# Nanobody interface with a putative vgr-related protein

The nanobody covers a mostly helical surface on a putative vgr-related protein from Clostridia. A hydrophobic patch is bordered by basic helix residues and an acidic loop. All structures and binding effects here are computed rather than measured, and may be mistaken.

Target sequence: MNELDKIKAGRFIKNNGRVLRTINILRYKYAKLTDTQYALDDMPENEMLDSVNYLTESEYIQLRDISSKTPATLADCEVDQLEAKLTDKGIKLLSGRLKDELVDI

Starting nanobody: QWQLVESGGGLVQAGGSLRLSCTASGFTVSEFIMGWYRQTAGNEREWVAFITRKGMIAYADSVKGRFTISRDNAKNTVYLQMNSLKPEDTAVYYCAAIDIEYVDLSWGQGTPVTVSS

The two are predicted to dock like this:
Amino acid sequence: MNELDKIKAGRFIKNNGRVLRTINILRYKYAKLTDTQYALDDMPENEMLDSVNYLTESEYIQLRDISSKTPATLADCEVDQLEAKLTDKGIKLLSGRLKDELVDI
Amino acid sequence: QWQLVESGGGLVQAGGSLRLSCTASGFTVSEFIMGWYRQTAGNEREWVAFITRKGMIAYADSVKGRFTISRDNAKNTVYLQMNSLKPEDTAVYYCAAIDIEYVDLSWGQGTPVTVSS
């Protein structure tokens, strides 16, 4: 892994933790992704969405459509239509009861 | 040491207004995301509003249009103006300083608000 790849990996790991904590701290139920972006004022939207995608695929968060309250994905919905909530697995990760080397808590 | 002190809670009739204050010592409120949360007995604390370091503001849907968060940097104080209060707004209200770089969240002692019908 070259130096650029190491820097990108480290930033991704840090971003994953920041996004997870923001979703949890800002809302204990579902947090709108637009509110999450406001709180992450130094994170580019594409990086936040990369982290949202990882956290969703790893089942640390779940996404739903704000209007319909039904499960949704970044592939099918605009960012301003989506909200996220921590799963039980995400809560275990935040508390340190589960470890993921790709998430810096 | 960091301290947050909430004040301004009390008993108010439905449709009334209250203004909550949160004064910080030991840190500068403009360097953190500042938020208001509320809690009823037996439940998790519920997010109400925040103001970011850059002054961006967000509200929970249940309070949007009725509550206004603001910050006075000279007084190192954050406010929550609560208008058109409803009985379901009854809770203990907490101010919080949020640092998303770390797992740290500093809380005040809370100020109780009761909205009677």

Numbering is sequential along each chain, and residues belong to the nanobody unless marked as the target's. Initially, the framework meets target Ile25 and Leu26, CDR2 covers target Asp35, Tyr38, Ala39 and Asp41, and CDR3 reaches target Lys14, Arg18 and Arg21. Each round mutates the running best and is compared with it; mutations carry forward only where stated.

## CDR2 and CDR3 around the hydrophobic patch

In round 1, Ala58Leu in CDR2 with Ile98Arg in CDR3 is computed to be strongly unfavorable. Ala58 originally rests against target Asp35 and Ile98 against target Ile25, but the variant cannot be placed reliably. Crowding at 58 or charge on a hydrophobic surface could be responsible.

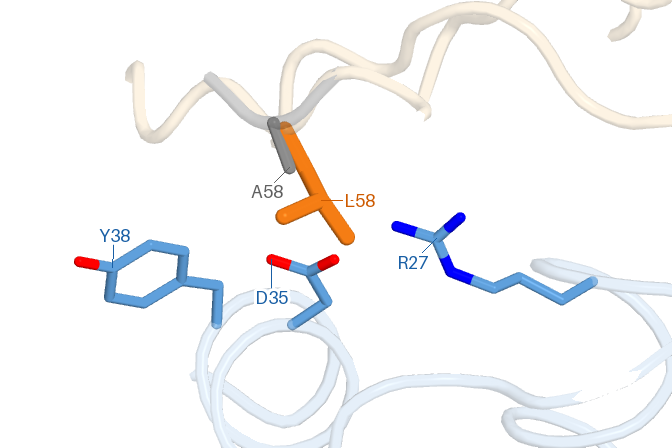
Ala58Leu, laid onto the earlier pose, with the old side chain gray, the new one orange and target Arg27, Asp35 and Tyr38 blue. Only one of the repeated predictions is pictured each time, with dashes for its possible hydrogen bonds; the text follows the consensus of the predictions, so the two can differ.

Round 2 tries Ile57Met and Tyr59Trp in CDR2, and predicted binding is essentially unchanged. Before and after, these positions only graze target Tyr38 and Asp35, respectively, suggesting that they are peripheral. Thr52 gains contact with target Tyr38 without evident benefit.

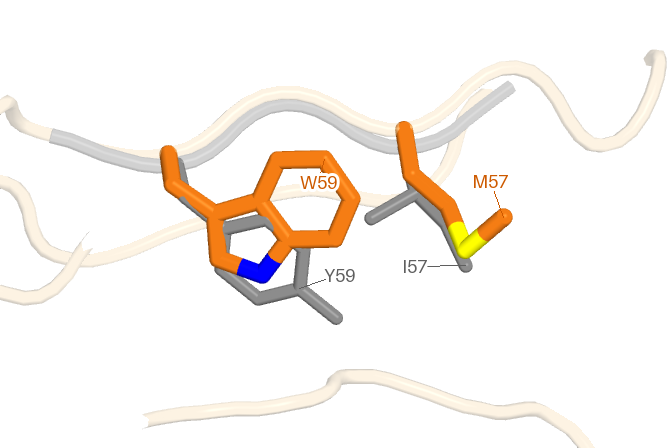
Ile57Met and Tyr59Trp, with no target residue near enough to draw.

Thr52Val in CDR2 and Val103Glu in CDR3, round 3, are predicted to be very harmful. Thr52 had skimmed target Tyr38, Ala39 and Asp41, while Val103 lay against target Arg21. No dependable complex emerges, so contacts cannot show whether the lost hydroxyl or the added charge matters.

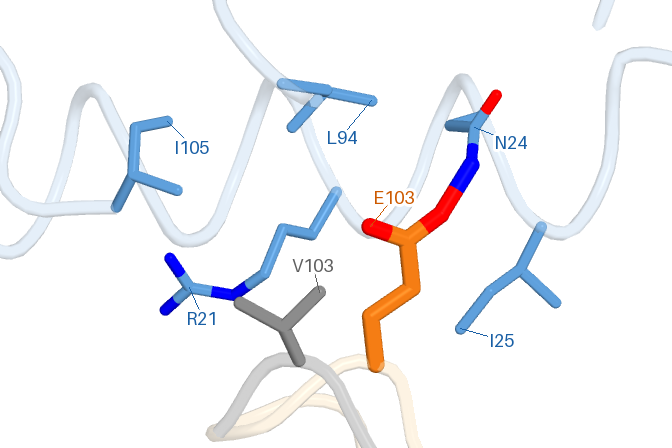
Val103Glu among target Arg21, Asn24, Ile25, Leu94 and Ile105.

## The acidic loop and the basic helix

Round 4 brings Lys54Arg and Met56Thr to CDR2, and predicted binding is improved. Lys54 simply leaned on target Asp41, whereas arginine also hydrogen-bonds to its backbone. Thr56 keeps methionine's contact with target Tyr38 and hydrogen-bonds to target Asp41, as Thr52 now does too. Hydroxyls suit a carboxylate, and this network apparently outweighs losses that include Arg53's salt bridge to the same aspartate. Both mutations enter the running best.

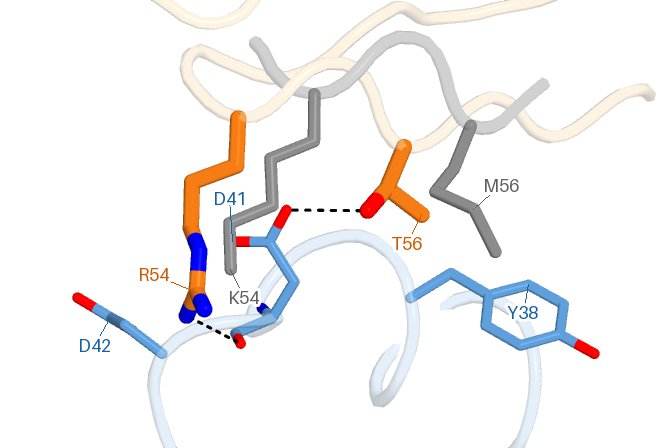
Met56Thr and Lys54Arg beside target Tyr38, Asp41 and Asp42.

In round 5, Thr56Met with the CDR3 mutations Ile100Leu and Glu101Asp is computed to be roughly neutral. Leu100 adds contact with target Thr22, and Asp101 keeps the salt bridge to target Arg18 without glutamate's closeness to the like-charged target Asp42. Met56 loses the hydrogen bond to target Asp41, so gains and losses may cancel.

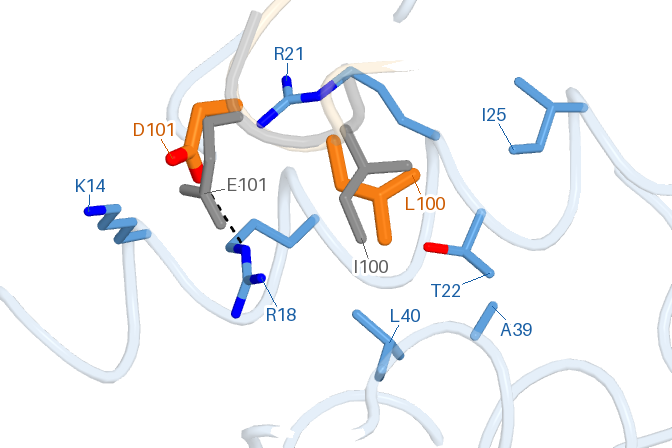
Ile100Leu and Glu101Asp near target Arg18, Arg21, Thr22 and Leu40.

Round 6 applies only Ile100Leu and Glu101Asp, which are predicted to be helpful and carry forward. Leu100 retains isoleucine's backbone hydrogen bond to target Arg21 and contact with target Leu40, and its different branching appears to fit against target Thr22, Ile25 and Ala39. Asp101 again pairs with target Arg18, while Val103 picks up target Leu94. Only position 56 differs from round 5, so the predictions prefer threonine to methionine there.

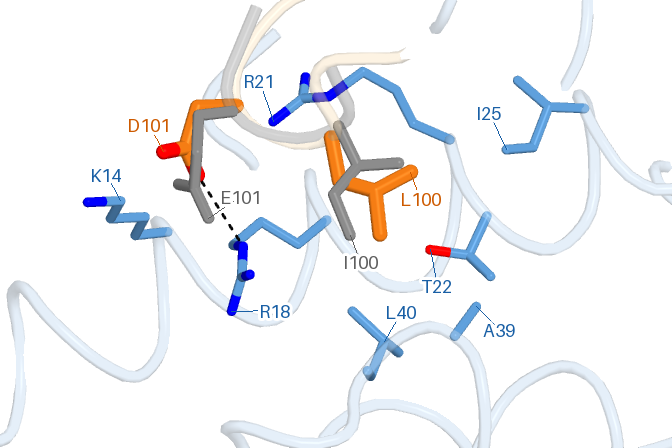
Ile100Leu and Glu101Asp with target Arg18, Arg21, Thr22, Ile25 and Ala39.

## CDR1 and the CDR3 edge

With Ile33Trp in CDR1, Leu100Gln and Val103Glu in round 7, predicted binding is reduced. Trp33 reaches target Ile25 where isoleucine brushed target Ala39, and position 103 trades target Leu94 for target Arg21. Polar Gln100 gives up leucine's packing, and Asp101 loses its salt bridge to target Arg18. These losses plausibly matter, though no mutation is isolated.

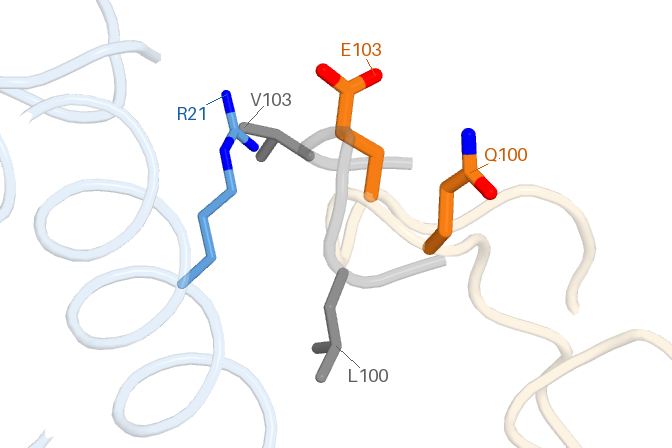
Leu100Gln and Val103Glu near target Arg21, with the old binder laid onto the new pose.

Round 8, Phe32Tyr in CDR1 and Tyr102Leu in CDR3, is predicted to be harmless but brings no gain. Neither ring at 32 engages the target steadily, and either residue at 102 only brushes target Arg21, which probably explains the tolerance.

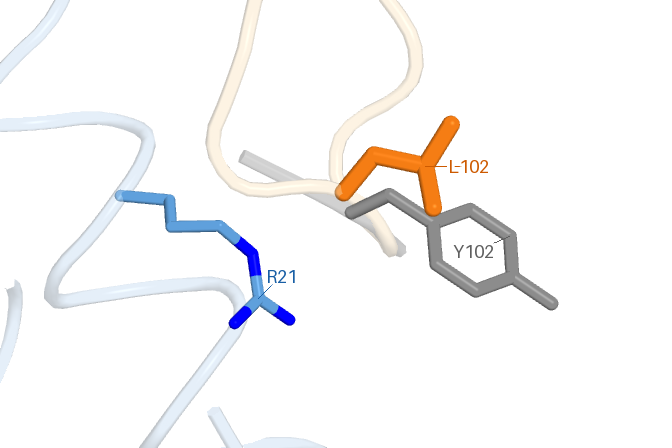
Tyr102Leu beside target Arg21.

## Around target Tyr38, Ala39 and Asp41

Thr56Ser, Ile98Leu and Tyr102Lys are computed to be unfavorable in round 9. Serine preserves the hydrogen bond to target Asp41 but loses contact with target Tyr38, suggesting a role for threonine's methyl group. Position 98 still meets target Ile25 and 102 still grazes target Arg21, although either could contribute.

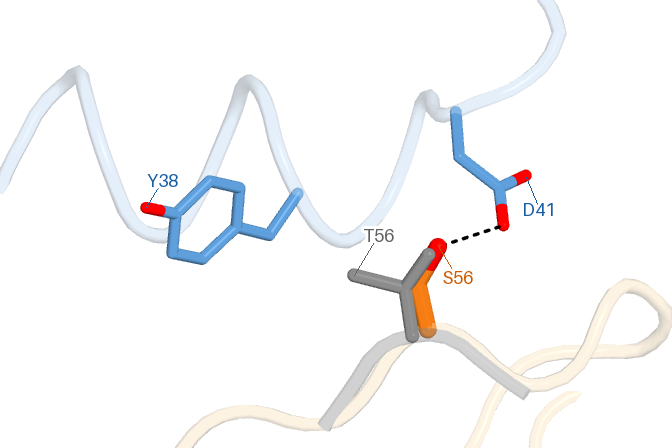
Thr56Ser with target Tyr38 and Asp41.

Round 10 combines Ile33Ser and Arg54Glu, and predicted binding is sharply reduced. Ile33 had lightly touched target Ala39, and Arg54 had bonded to the backbone of target Asp41; the variant's placement is uncertain. Repulsion between glutamate and the acidic loop is a likely cause, but serine may share the blame.

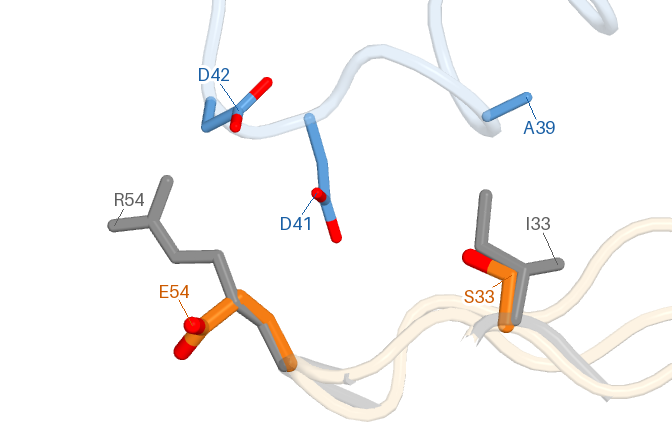
Arg54Glu and Ile33Ser, laid onto the earlier pose, near target Ala39, Asp41 and Asp42.

In round 11, the CDR2 pair Phe50Leu and Ile57Thr is predicted to be harmful. Phe50 spans target Leu26, Tyr38 and Ala39, while leucine reaches only the alanine, so the broad ring seems to fill this patch better. Thr57 makes just a glancing new contact with target Tyr38. Meanwhile Arg53 pairs with target Asp42 but approaches the like-charged target Arg18.

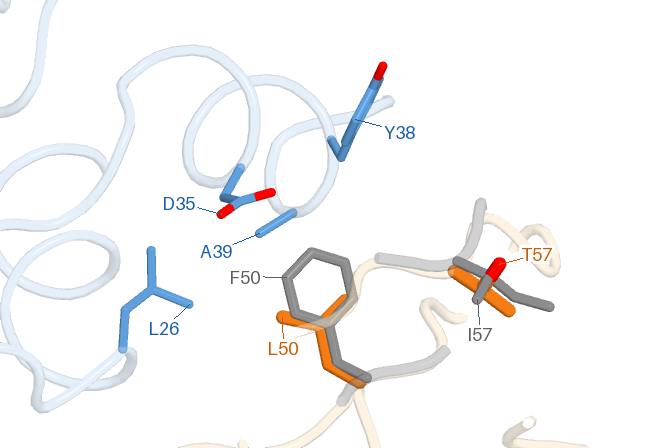
Phe50Leu and Ile57Thr with target Leu26, Asp35, Tyr38 and Ala39.

Leu100Tyr and Asp101Gln, round 12, are computed to be unfavorable. Tyrosine keeps none of leucine's contacts with target Arg21, Thr22, Ile25, Ala39 and Leu40, perhaps because it is too bulky. Neutral Gln101 retains the backbone hydrogen bond to target Arg21 but cannot form the salt bridge to target Arg18.

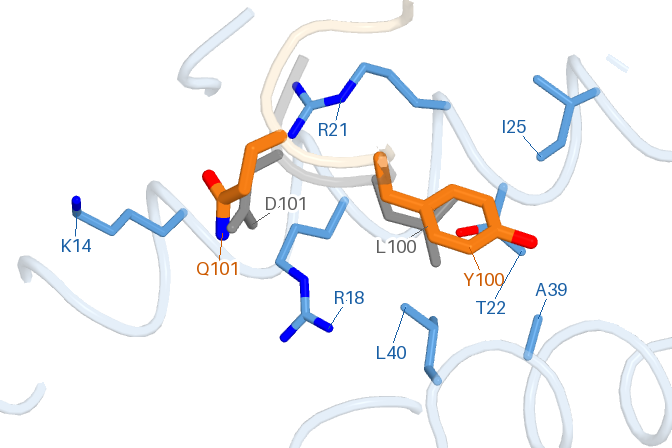
Leu100Tyr and Asp101Gln near target Arg18, Arg21, Thr22, Ile25, Ala39 and Leu40.

Round 13 introduces Thr52Met and Thr56Lys, and predicted binding is greatly reduced. The hydroxyl bonds to target Asp41 disappear: Met52 lies against target Tyr38 and Ala39, and Lys56 pairs with target Asp35. The nanobody shifts, and framework Tyr37 loses its hydrogen bond to the backbone of target Ile25. The new salt bridge apparently cannot replace the close fit of the threonines.

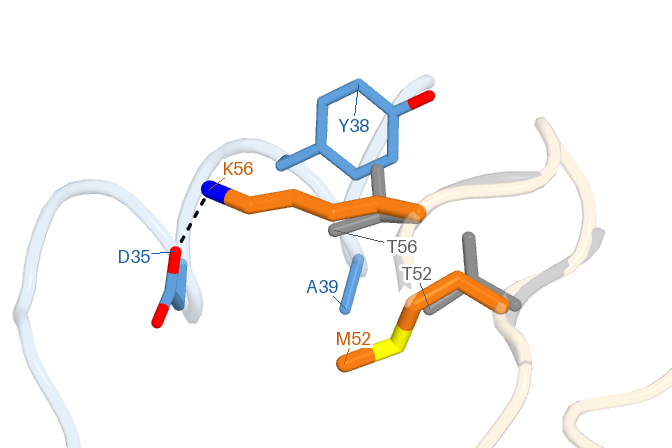
Thr52Met and Thr56Lys near target Asp35, Tyr38 and Ala39, with the old binder laid onto the new pose.

## Contacts across the CDR loops

In round 14, Ile33Leu, Tyr102Leu and Val103Pro are computed to be favorable and join the running best. Leu33 settles against target Ala39, which isoleucine only brushed. Position 102 remains marginal, and Pro103 gives up target Leu94 to graze target Arg21. Closer packing at 33 or a loop stiffened by proline could explain the gain, but neither is tested alone.

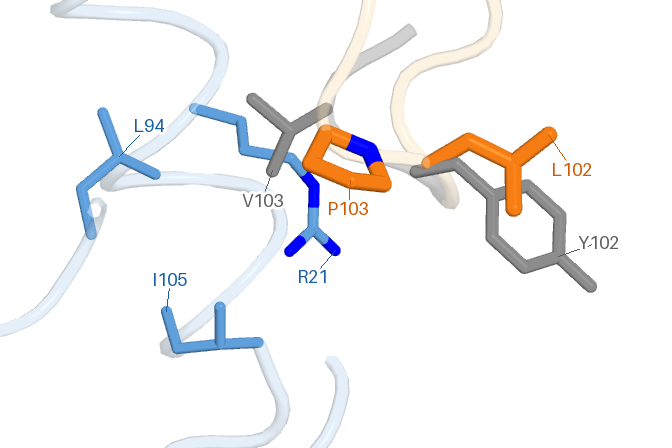
Val103Pro and Tyr102Leu with target Arg21, Leu94 and Ile105.

Leu33Phe, Thr56Asn and Tyr59Ala are predicted to be harmful in round 15. Phe33 adds contact with target Ile25, and Ala59 drops a faint one with target Asp35. Asn56 hydrogen-bonds to the backbone of target Tyr38 instead of to target Asp41, while Leu100 loses target Thr22. A looser hold on the acidic loop is one possible explanation.

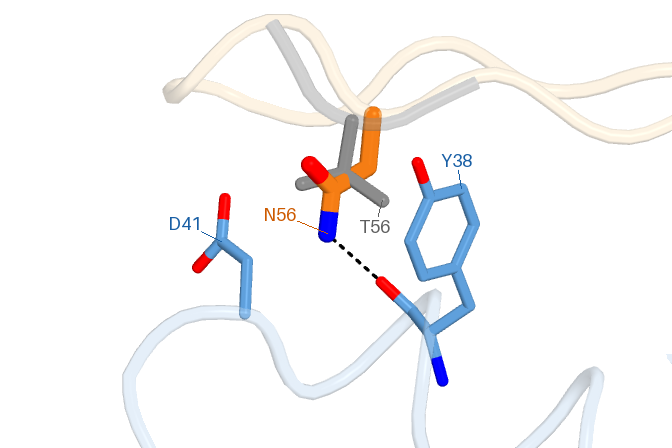
Thr56Asn beside target Tyr38 and Asp41.

With Arg53Lys, Tyr59His and Asp101Leu in round 16, predicted binding is much reduced. Positions 53 and 59 have little or no target contact before or after. Asp101 forms salt bridges with target Lys14 and Arg18 in the running best, whereas leucine merely rests against the arginine. Losing that charge pairing is the likeliest cause, though Leu100 also leaves target Ala39.

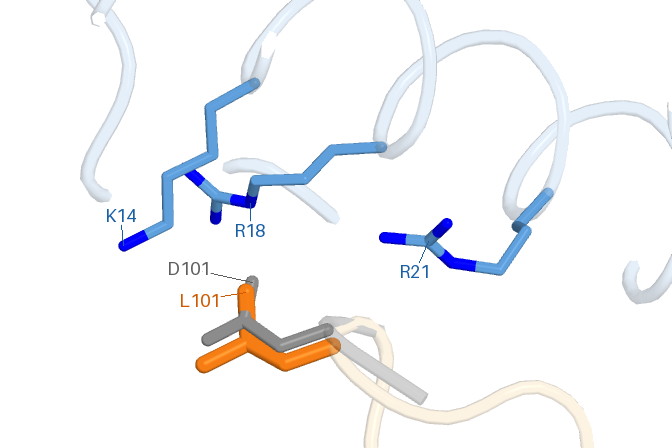
Asp101Leu with target Lys14, Arg18 and Arg21.

## The whole interface

The overall best is the round 14 design, carrying Ile33Leu, Lys54Arg, Met56Thr, Ile100Leu, Glu101Asp, Tyr102Leu and Val103Pro. Its predicted binding is greatly improved over the start, and its interface is modelled with confidence.

Final nanobody: QWQLVESGGGLVQAGGSLRLSCTASGFTVSEFLMGWYRQTAGNEREWVAFITRRGTIAYADSVKGRFTISRDNAKNTVYLQMNSLKPEDTAVYYCAAIDLDLPDLSWGQGTPVTVSS

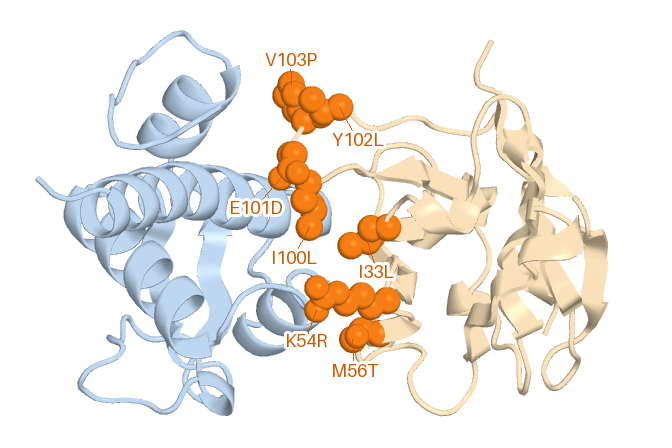
The final complex, with the target pale blue, the nanobody pale orange and mutated side chains as orange spheres.

The predictions favor a hydrophobic center with matched polar partners around it. Aromatic Phe50 and aliphatic Leu33, Ile98 and Leu100 cover the patch around target Ile25, Leu26, Tyr38 and Ala39. Threonines at 52 and 56, with Arg54, hydrogen-bond to target Asp41, while a short acidic side chain at 101 meets target Lys14 and Arg18. Framework Tyr37, Glu44, Trp47 and Asp61 also contact the target but remain untested.

Positions 32, 57, 59 and 102 appear more forgiving. Although most evidence comes from combined mutations, the predictions argue against acid at 54 or 103, loss of charge at 101, glutamine or tyrosine at 100, loss of the ring at 50, bulk at 58 together with charge at 98, and replacing either threonine that holds the acidic loop.